# Reading a minibinder's interface with a carboxymuconolactone decarboxylase-like protein

The starting design is a 64-residue minibinder that lays two helices across a mostly helical site on its target, a carboxymuconolactone decarboxylase-like domain-containing protein from Chloroflexota.

Target sequence: MSEPIRSFTTAVPYWRPRITPVDIEGASDEQLEAMKVTTSNTKIGEFTLVLALDPETLLHFTPLINGIMSGQGGLSRPETELGAVSASVVNRSIYCAAAHSDQYNQLTKDDAVMDSIFSSGEAADISPRQKALLLFSSKLSKCPSEATKADVERLSDNGLDMDEVLDLVFAASLFSWVNRLSHVLGDPLAQS

Starting design: MDVDELFELAQEIYAMIEETQEPMDEFIDEDDDDSEELFKMALSAFRSALKFFWSFFKMKRLRS

This is the structural model for those sequences.
């Protein structure tokens, strides 16, 4: 049995649940509706199968996370992923950091930004705008939060309006919850 | 929304997180016989956060 990974990586690990997930072949109609799949579509991840144990929550979570991460206007899709990764690094969620840094790399067709963040943290060699996003999301995600109004001003100085800052708050904070839930409910295992 | 309102919202979100948070590393060390109870606790906190997020997110969508 592989040990859980403790190092940040863009290679998305297997996430092993600690609770028996929904068996899709035996899933109730409510569970199937919440997962937005039928029994003929079995390509669904273990995390979603665990969340389907409470289909009411999953039914509302999916449109919320899609709206936050892929919504209209405002902060760009790669930048919402950067916010999610920044929160995941602070919270040490190896799975979420891997999944969303991989998504960032696919969206931007560039792996240098996430490699720099994983190797150098706040000293990452990234643009001033990307650094402002990283720093705000990271400070916001500390417990207790260390974000300040000066950090919001730094975002504004780098071209974000208040709606875009709100988008970043939602992305980072939602992943602060998702990080904790995935940590309690499973482990990131090496894929070899 | 202005800077003060945004900052207060962020603080409310993280206050809710902090109230229900236990250190993640400590949970892993002790959770094998409490996994279902930890699921219930984490999910309950997550549901509360979902209702809060939805109220603000719907307002944002109406603005845009």
């Amino acid at each position: 049995m592989s040990e859980p990974i403790r190092s940040f990586t863009t290679a998305v690990p297997y996430w092993r649940p600690r609770i028996t997930p929904v068996d899709i072949e035996g899933a109730s109609d409510e569970q199937l509706e919440a997962m937005k799949v039928t029994t003929s579509n079995t390509k669904i991840g273990e995390f979603t199968l665990v969340l389907a144990l409470d289909p009411e929550t999953l039914l509302h979570f999916t449109p919320l996370i899609n709206g936050i991460m892929s919504g209209q206007g405002g902060l760009s899709r790669p930048e919402t992923e950067l916010g999610a990764v920044s929160a995941s690094v602070v919270n040490r969620s190896i799975y979420c950091a891997a999944a969303h840094s991989d998504q960032y790399n696919q969206l931007t067709k560039d792996d240098a930004v996430m490699d720099s963040i994983f190797s150098s943290g706040e000293a990452a060699d990234i643009s001033p705008r990307q650094k402002a996003l990283l720093l705000f999301s990271s400070k916001l995600s500390k417990c207790p939060s260390e974000a300040t109004k000066a950090d919001v001003e730094r975002l504004s100085d780098n071209g974000l309006d208040m709606d875009e800052v709100l988008d970043l708050v939602f992305a980072a904070s939602l992943f602060s919850w998702v990080n904790r839930l995935s940590h309690v409910l499973g482990d990131p295992l090496a894929q070899s | 929304m202005d800077v003060d309102e945004l900052f207060e919202l962020a603080q409310e979100i993280y206050a809710m997180i902090e109230e229900t948070q236990e250190p993640m590393d400590e949970f892993i060390d002790e959770d094998d016989d409490d996994s279902e109870e930890l699921f219930k606790m984490a999910l309950s906190a997550f549901r509360s956060a979902l209702k809060f997020f939805w109220s603000f997110f719907k307002m944002k969508r109406l603005r845009s």

The binder's first helix runs from target M162 and K149 past S173 toward R180. Its second crosses target I19, D54, F61 and L64, and both helices meet target W177. Every structure and binding outcome here comes from computation, and none has been measured.

Each mutant is built on the running best, initially the starting design, and compared with it. Changes always name binder residues.

## 1. Positions 50, 57 and 63

On the second helix, L50 rests on target T57 and F61, F57 covers target L64, G67 and I68, and R63 grazes target D163. Would you expect L50→F, F57→Q and R63→I to loosen the binder's hold?

Prediction: Yes, it loosens greatly, and no reliable pose emerges. Glutamine probably suits the nonpolar patch poorly, though the bulkier F50 could also contribute.

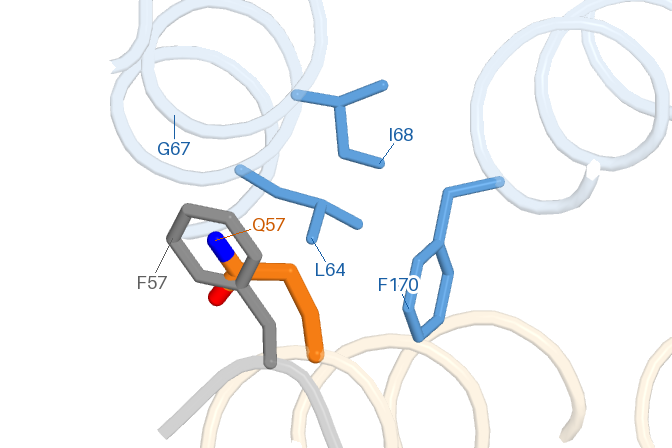
F57→Q near target L64, G67, I68 and F170, with the old side chain gray, the new one orange and target residues blue. Dashes in these pictures mark polar contacts in a single prediction; a bond that most other predictions lack is treated as absent in the text.

## 2. Positions 10, 14 and 45

On the first helix, Y14 lies against target L140 and S141 and hydrogen-bonds to target S176 and the S173 backbone. A10 brushes target L140 and V169, while A45 meets target W177. Would A10→G, Y14→K and A45→G strengthen the grip?

Prediction: No, the grip weakens, and the binder's placement becomes uncertain. Lysine puts a charge in an uncharged niche, and the glycines may destabilize both helices.

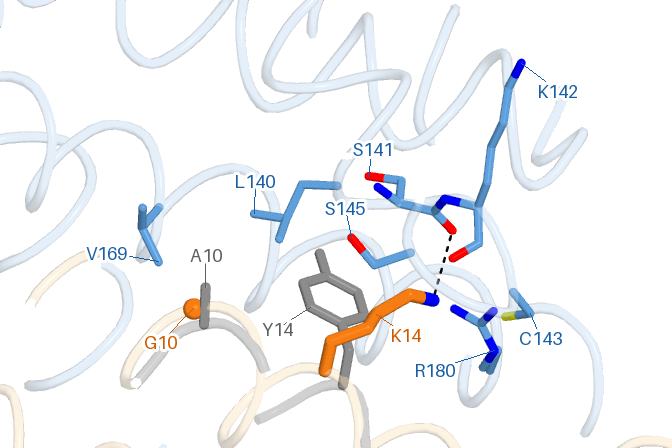
Y14→K and A10→G near target L140, S141, S145 and V169.

## 3. Positions 13 and 31

I13 lightly touches target V169 and S173, and loop residue D31 has no lasting target contact. Were the binder to carry I13→S and D31→E, how would it fare?

Prediction: Likely worse than the running best, with no dependable pose. The loop change is mild, so suspicion falls on serine, which removes nonpolar bulk that may support the interface or the binder's fold.

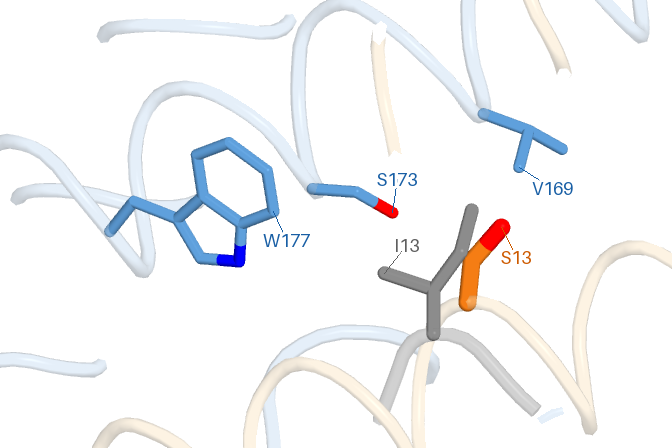
I13→S near target V169, S173 and W177.

## 4. Positions 14, 47 and 53

Y14 occupies its niche by target L140 and S176. R47 pairs with target D54 and hydrogen-bonds to target T57, while F53 nestles among target L64, F170, S173, L174 and W177. Would you expect Y14→L, R47→F and F53→D to loosen the hold?

Prediction: Yes, severely, and the complex cannot be modelled with confidence. Burying aspartate among nonpolar residues is probably costly, but the other changes also remove polar bonding groups.

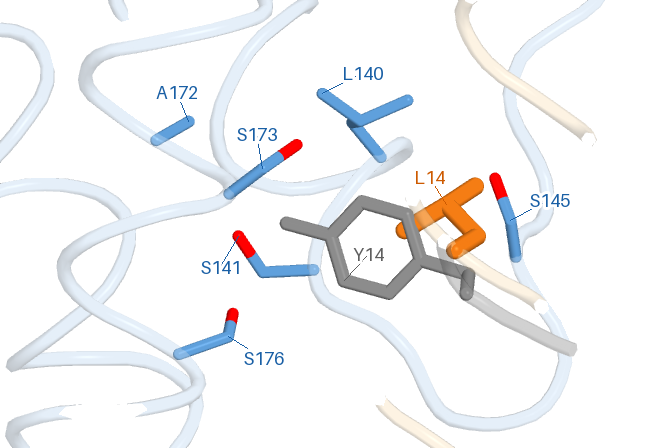
Y14→L near target L140, S141, S173 and S176.

## 5. Positions 13 and 36

I13 sits lightly against target V169 and S173, and E36 skims target I19. Would I13→K and E36→D strengthen the grip?

Prediction: No, it weakens sharply, leaving no trustworthy pose. Alongside the serine result, this suggests that position 13 needs a nonpolar side chain despite its sparse contacts.

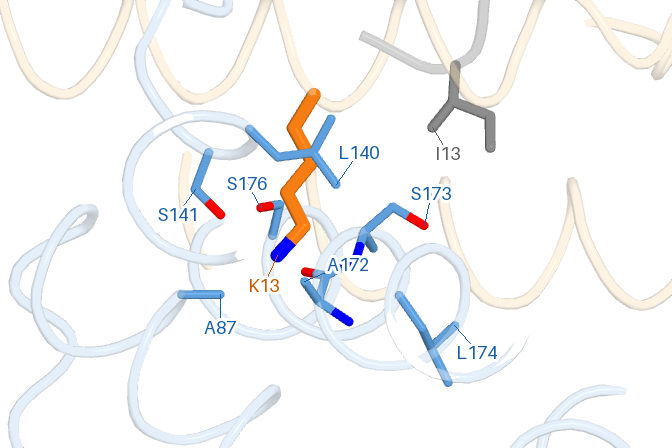
I13→K, with the mutant laid onto the earlier design's pose, near target L140, A172, S173 and S176.

## 6. Positions 6 and 54

L6 lies on target V165, L166 and V169. W54 covers target P63 and L64 and hydrogen-bonds to the target's H60 backbone. With L6→I and W54→Q, how would the binder fare?

Prediction: Likely better, and this mutant becomes the running best. I6 settles against target M162 and V165, while Q54 rests on target H60 and hydrogen-bonds to it. Y14 also reaches target S145, though F7 leaves target A147. A smaller polar residue may suit the histidine, but neither change is tested alone.

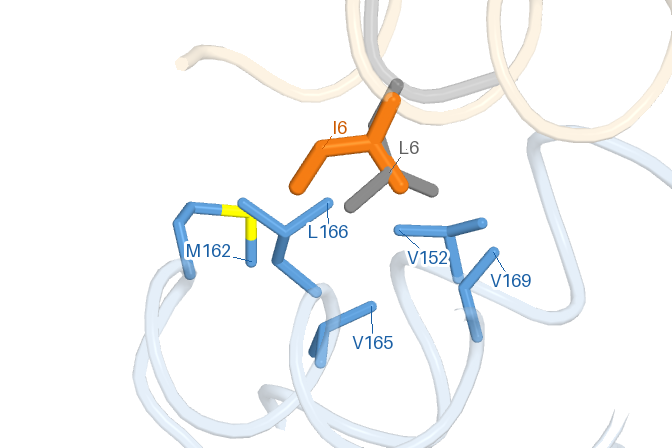
L6→I near target M162, V165, L166 and V169.

## 7. Positions 2 and 3

Near the binder's N terminus, D2 grazes target M162, and V3 meets target K149, V152, E153 and M162. Would you expect D2→S and V3→L to loosen the hold?

Prediction: No, the hold is about the same, and the running best stays. S2 still only brushes target M162, and L3 keeps target V152 and M162. Preserving that nonpolar contact may be enough.

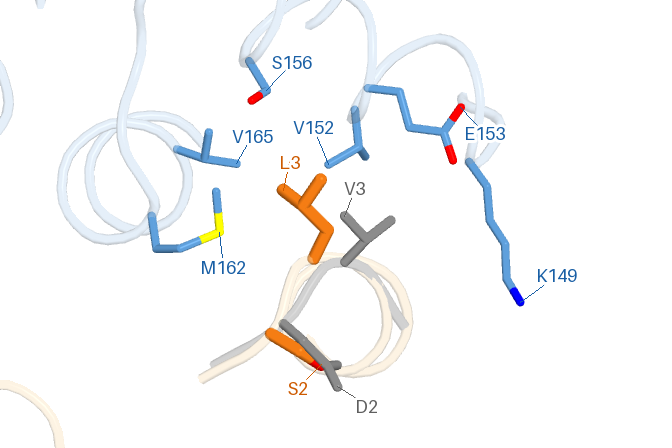
V3→L and D2→S near target K149, V152, E153 and M162.

## 8. Positions 6, 14 and 56

I6 touches target M162 and V165, and F56 leans on target F170. Y14 hydrogen-bonds to target S176 and the backbone of target A172 and S173. Would I6→L, Y14→F and F56→W strengthen the grip?

Prediction: No, it weakens. L6 adds target L166, and W56 stays on target F170. F14 remains by target L140 and S141 but, lacking a hydroxyl, makes no hydrogen bonds. An unbonded ring may fit this partly polar niche less well, though the change is not isolated.

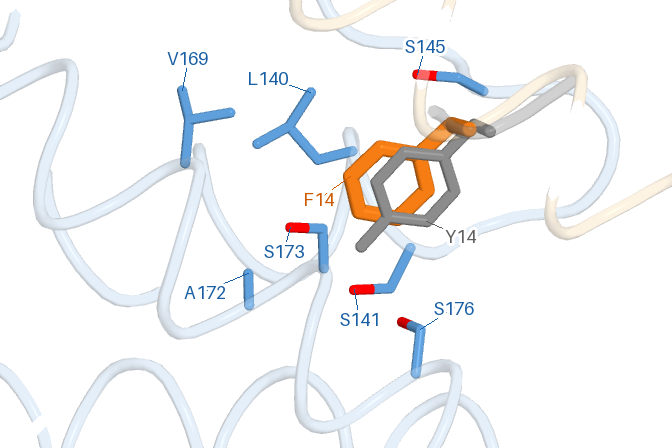
Y14→F near target L140, A172, S173 and S176.

## 9. Positions 39 and 49

On the second helix, F39 contacts target R18, I19, V184 and L185, and A49 faces target W177. Were the binder to carry F39→M and A49→V, how would it compare?

Prediction: Likely on par with the running best, which is retained. M39 touches target I19 and L53, and V49 stays on target W177. Both sites seem to accept other nonpolar shapes.

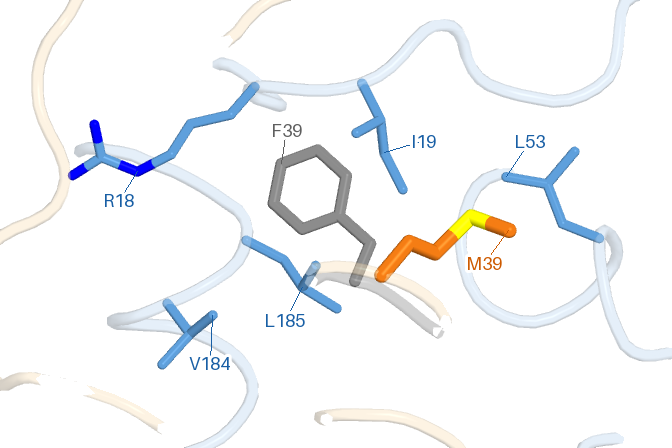
F39→M near target R18, I19, L53, V184 and L185.

## 10. Positions 4, 7 and 14

D4 forms a salt bridge with target K149, F7 rests on target T148 and K149, and Y14 bonds to target S176. Would you expect D4→S, F7→Q and Y14→R to loosen the hold?

Prediction: Yes, drastically, with no convincing bound arrangement. The first helix gives up a charge pair and both of these rings, and arginine may be as awkward at position 14 as lysine.

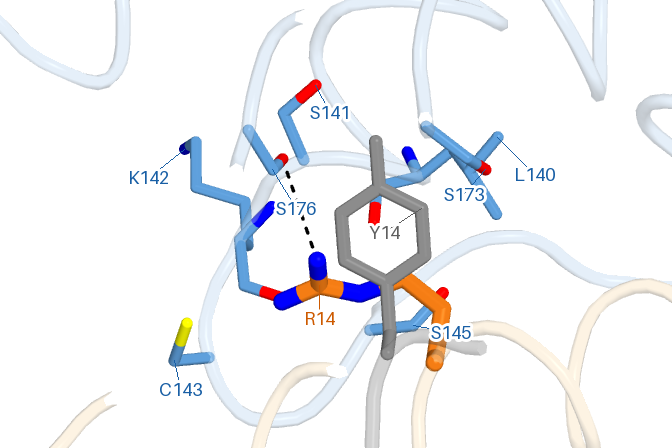
Y14→R near target L140, S141, S173 and S176.

## 11. Positions 14, 21 and 53

Y14 packs and hydrogen-bonds around target S173 and S176, and Q21 bonds to target R180. F53 fills the hollow lined by target L64, F170, L174 and W177. Would Y14→M, Q21→N and F53→M strengthen the grip?

Prediction: No, binding stays roughly where it was, and nothing is carried forward. M14 contacts target L140, S145 and S173, N21 bonds to the target's S176 backbone, and M53 keeps target L64, F170 and W177. Tyrosine's hydrogen bonds thus appear dispensable here, perhaps because methionine molds to the niche or the other changes compensate.

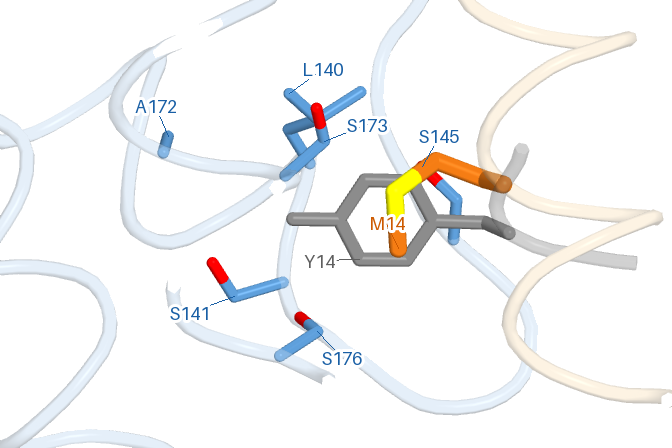
Y14→M near target L140, S145, S173 and S176.

## 12. Positions 6 and 57

I6 sits against target M162 and V165, while F57 spans target L64, G67, I68 and F170. How would a binder with I6→W and F57→T fare?

Prediction: Likely far worse, and its pose is unresolved. Tryptophan may crowd position 6, and threonine, like glutamine earlier, probably covers F57's nonpolar patch poorly.

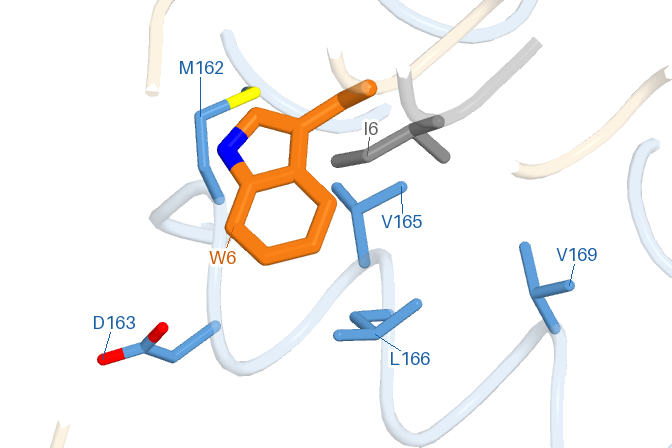
I6→W near target M162, V165, L166 and V169.

## 13. Positions 20 and 43

T20 touches target W177, and L43 makes only glancing contact around target L51, D54 and T57. Would you expect T20→N and L43→V to loosen the hold?

Prediction: No, it is essentially unchanged, so the running best stands. N20 keeps target W177, and V43 sits against target D54 and T57, but Q21 loses its hydrogen bond to target R180. Small gains and losses may cancel.

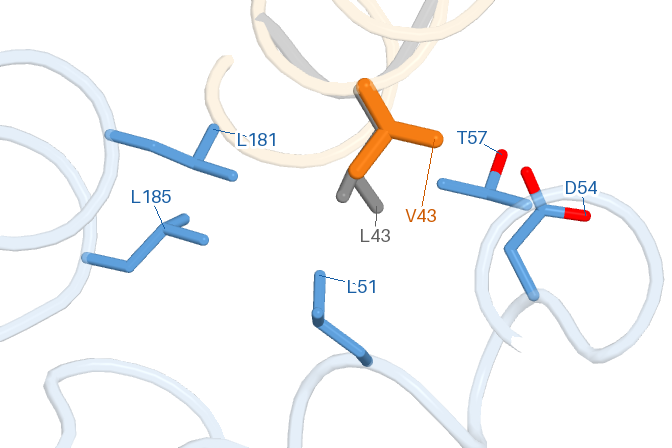
L43→V near target L51, D54 and T57.

## 14. Positions 6, 9 and 42

I6 meets target M162 and V165, L9 meets target F170, and A42 meets target V184. Would I6→L, L9→I and A42→P strengthen the grip?

Prediction: No, binding is about level, and the changes are dropped. L6 adds target L166 and V169, I9 shifts to target L166, and P42 keeps target V184, although proline often strains helices. Leucine and isoleucine both seem workable at position 6, hinting that Q54 mattered in mutant 6.

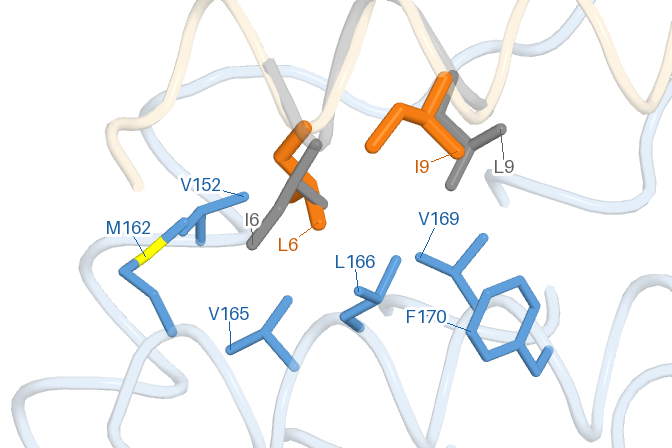
I6→L and L9→I near target M162, V165, L166 and F170.

## 15. Positions 13, 18 and 54

I13 rests on target S173, E18 touches target P144, and Q54 hydrogen-bonds to target H60. Were the binder to carry I13→E, E18→Y and Q54→R, how would it do?

Prediction: Likely much worse, without a credible pose. Every polar replacement of I13 has accompanied a loss, which makes glutamate the leading suspect, though Y18 and R54 cannot be cleared.

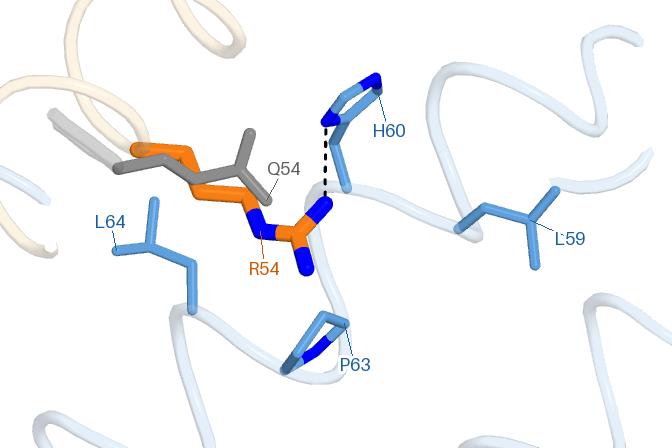
Q54→R near target L59, H60, P63 and L64.

## 16. Positions 39 and 53

F39 lies among target R18, I19, V184 and L185, and F53 among target L64, F170, S173, L174 and W177. Would you expect F39→I and F53→W to loosen the hold?

Prediction: No, it holds about as well, and the running best remains. I39 keeps only target I19, while W53 trades target L64 for I68. The hollow apparently has room for a larger ring.

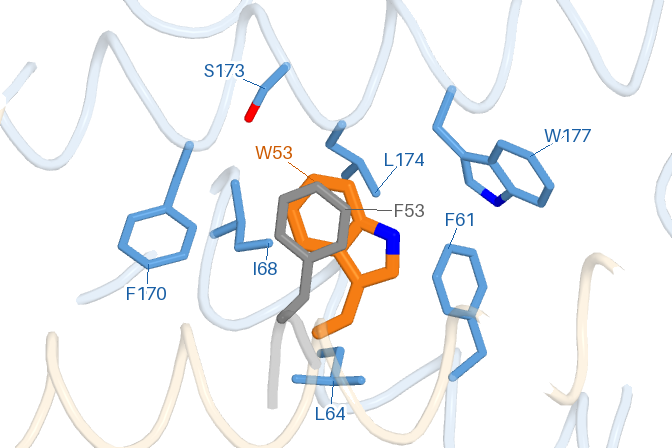
F53→W near target L64, I68, F170, L174 and W177.

## 17. Positions 43, 47 and 53

L43 skims target D54 and T57, and R47 pairs with target D54 while touching target E56. F53 occupies the hollow by target L64 and L174. Would L43→I, R47→K and F53→M strengthen the grip?

Prediction: Yes, binding strengthens, and all three changes enter the running best. I43 rests against target D54 and T57, K47 forms salt bridges with both target D54 and E56, and M53 contacts target L64 and L174. The added charge pairing is a plausible reason, but no change is isolated.

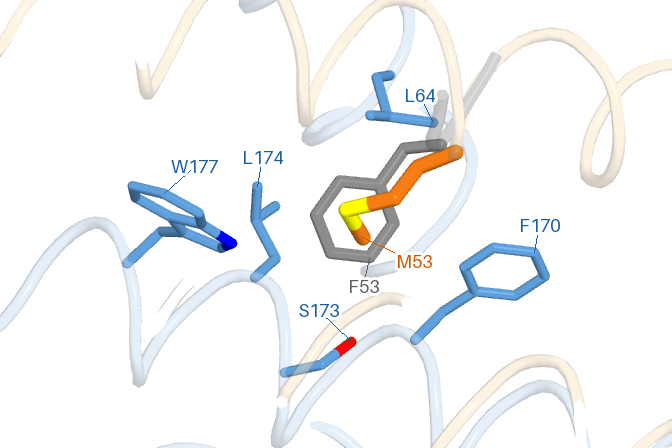
F53→M near target L64, F170, L174 and W177.

## 18. Positions 56 and 60

F56 now only brushes target F170. K60 lies along target D163 and L166 and forms a salt bridge with target D167. With F56→K and K60→Y, how would the binder fare?

Prediction: Likely better, and this mutant becomes the running best. K56 just grazes target F170, and Y60 just grazes target L166, without the salt bridge. Elsewhere, V3, Y14 and T20 regain target E153, S145 and W177 respectively, while I17 and E18 lose target S176 and C143. These contacts do not clearly explain the gain.

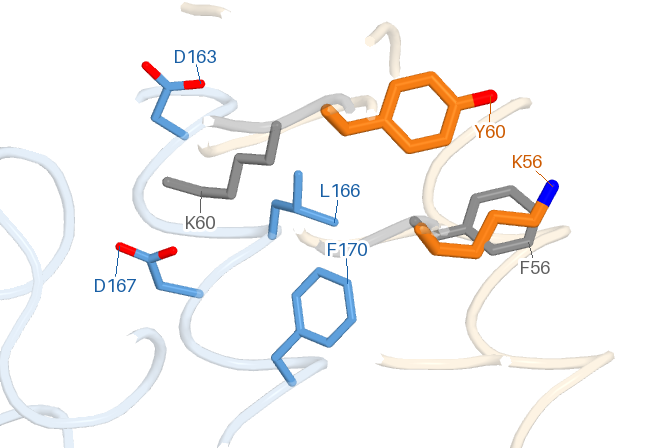
K60→Y and F56→K near target D163, L166, D167 and F170.

## The overall best

Mutant 18 is the overall best, predicted to bind far better than the start, with a confidently modelled interface. It carries L6→I, L43→I, R47→K, F53→M, W54→Q, F56→K and K60→Y.

Final design: MDVDEIFELAQEIYAMIEETQEPMDEFIDEDDDDSEELFKMAISAFKSALKFMQSKFKMYRLRS

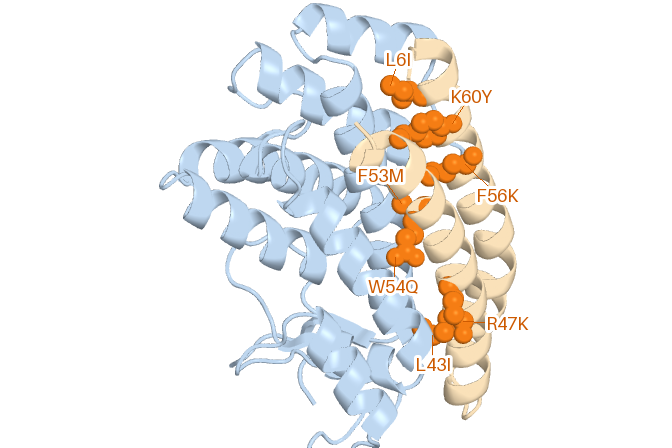
The whole final complex, with the target pale blue, the binder pale orange and side chains that differ from the start as orange spheres.

## What this target wants

The predictions favor a nonpolar core on both binder helices, though every mutant combines changes, so preferences at single positions are inferred. On the first helix, they favor isoleucine or leucine at position 6 against target M162 and V165, and isoleucine at 13 beside target S173. Tyrosine at 14 serves a niche that offers both packing and hydrogen bonds, with methionine tolerated in one combination.

On the second helix, they favor keeping F57 over target L64 and I68, and a sizable nonpolar residue at 53, whether methionine, phenylalanine or tryptophan. Position 39 accepts several nonpolar shapes. Binder I17 and F46 also cover target W177, but neither is varied.

Around this core, the best-predicted design matches the target's polar groups: binder D4 with target K149, K47 with target D54 and E56, Q54 with target H60, and R61 with target D163 and D167.

The predictions disfavor polar or charged residues at 13 and 57, positive charge at 14, aspartate at 53, and possibly tryptophan at 6 or glycine within the helices.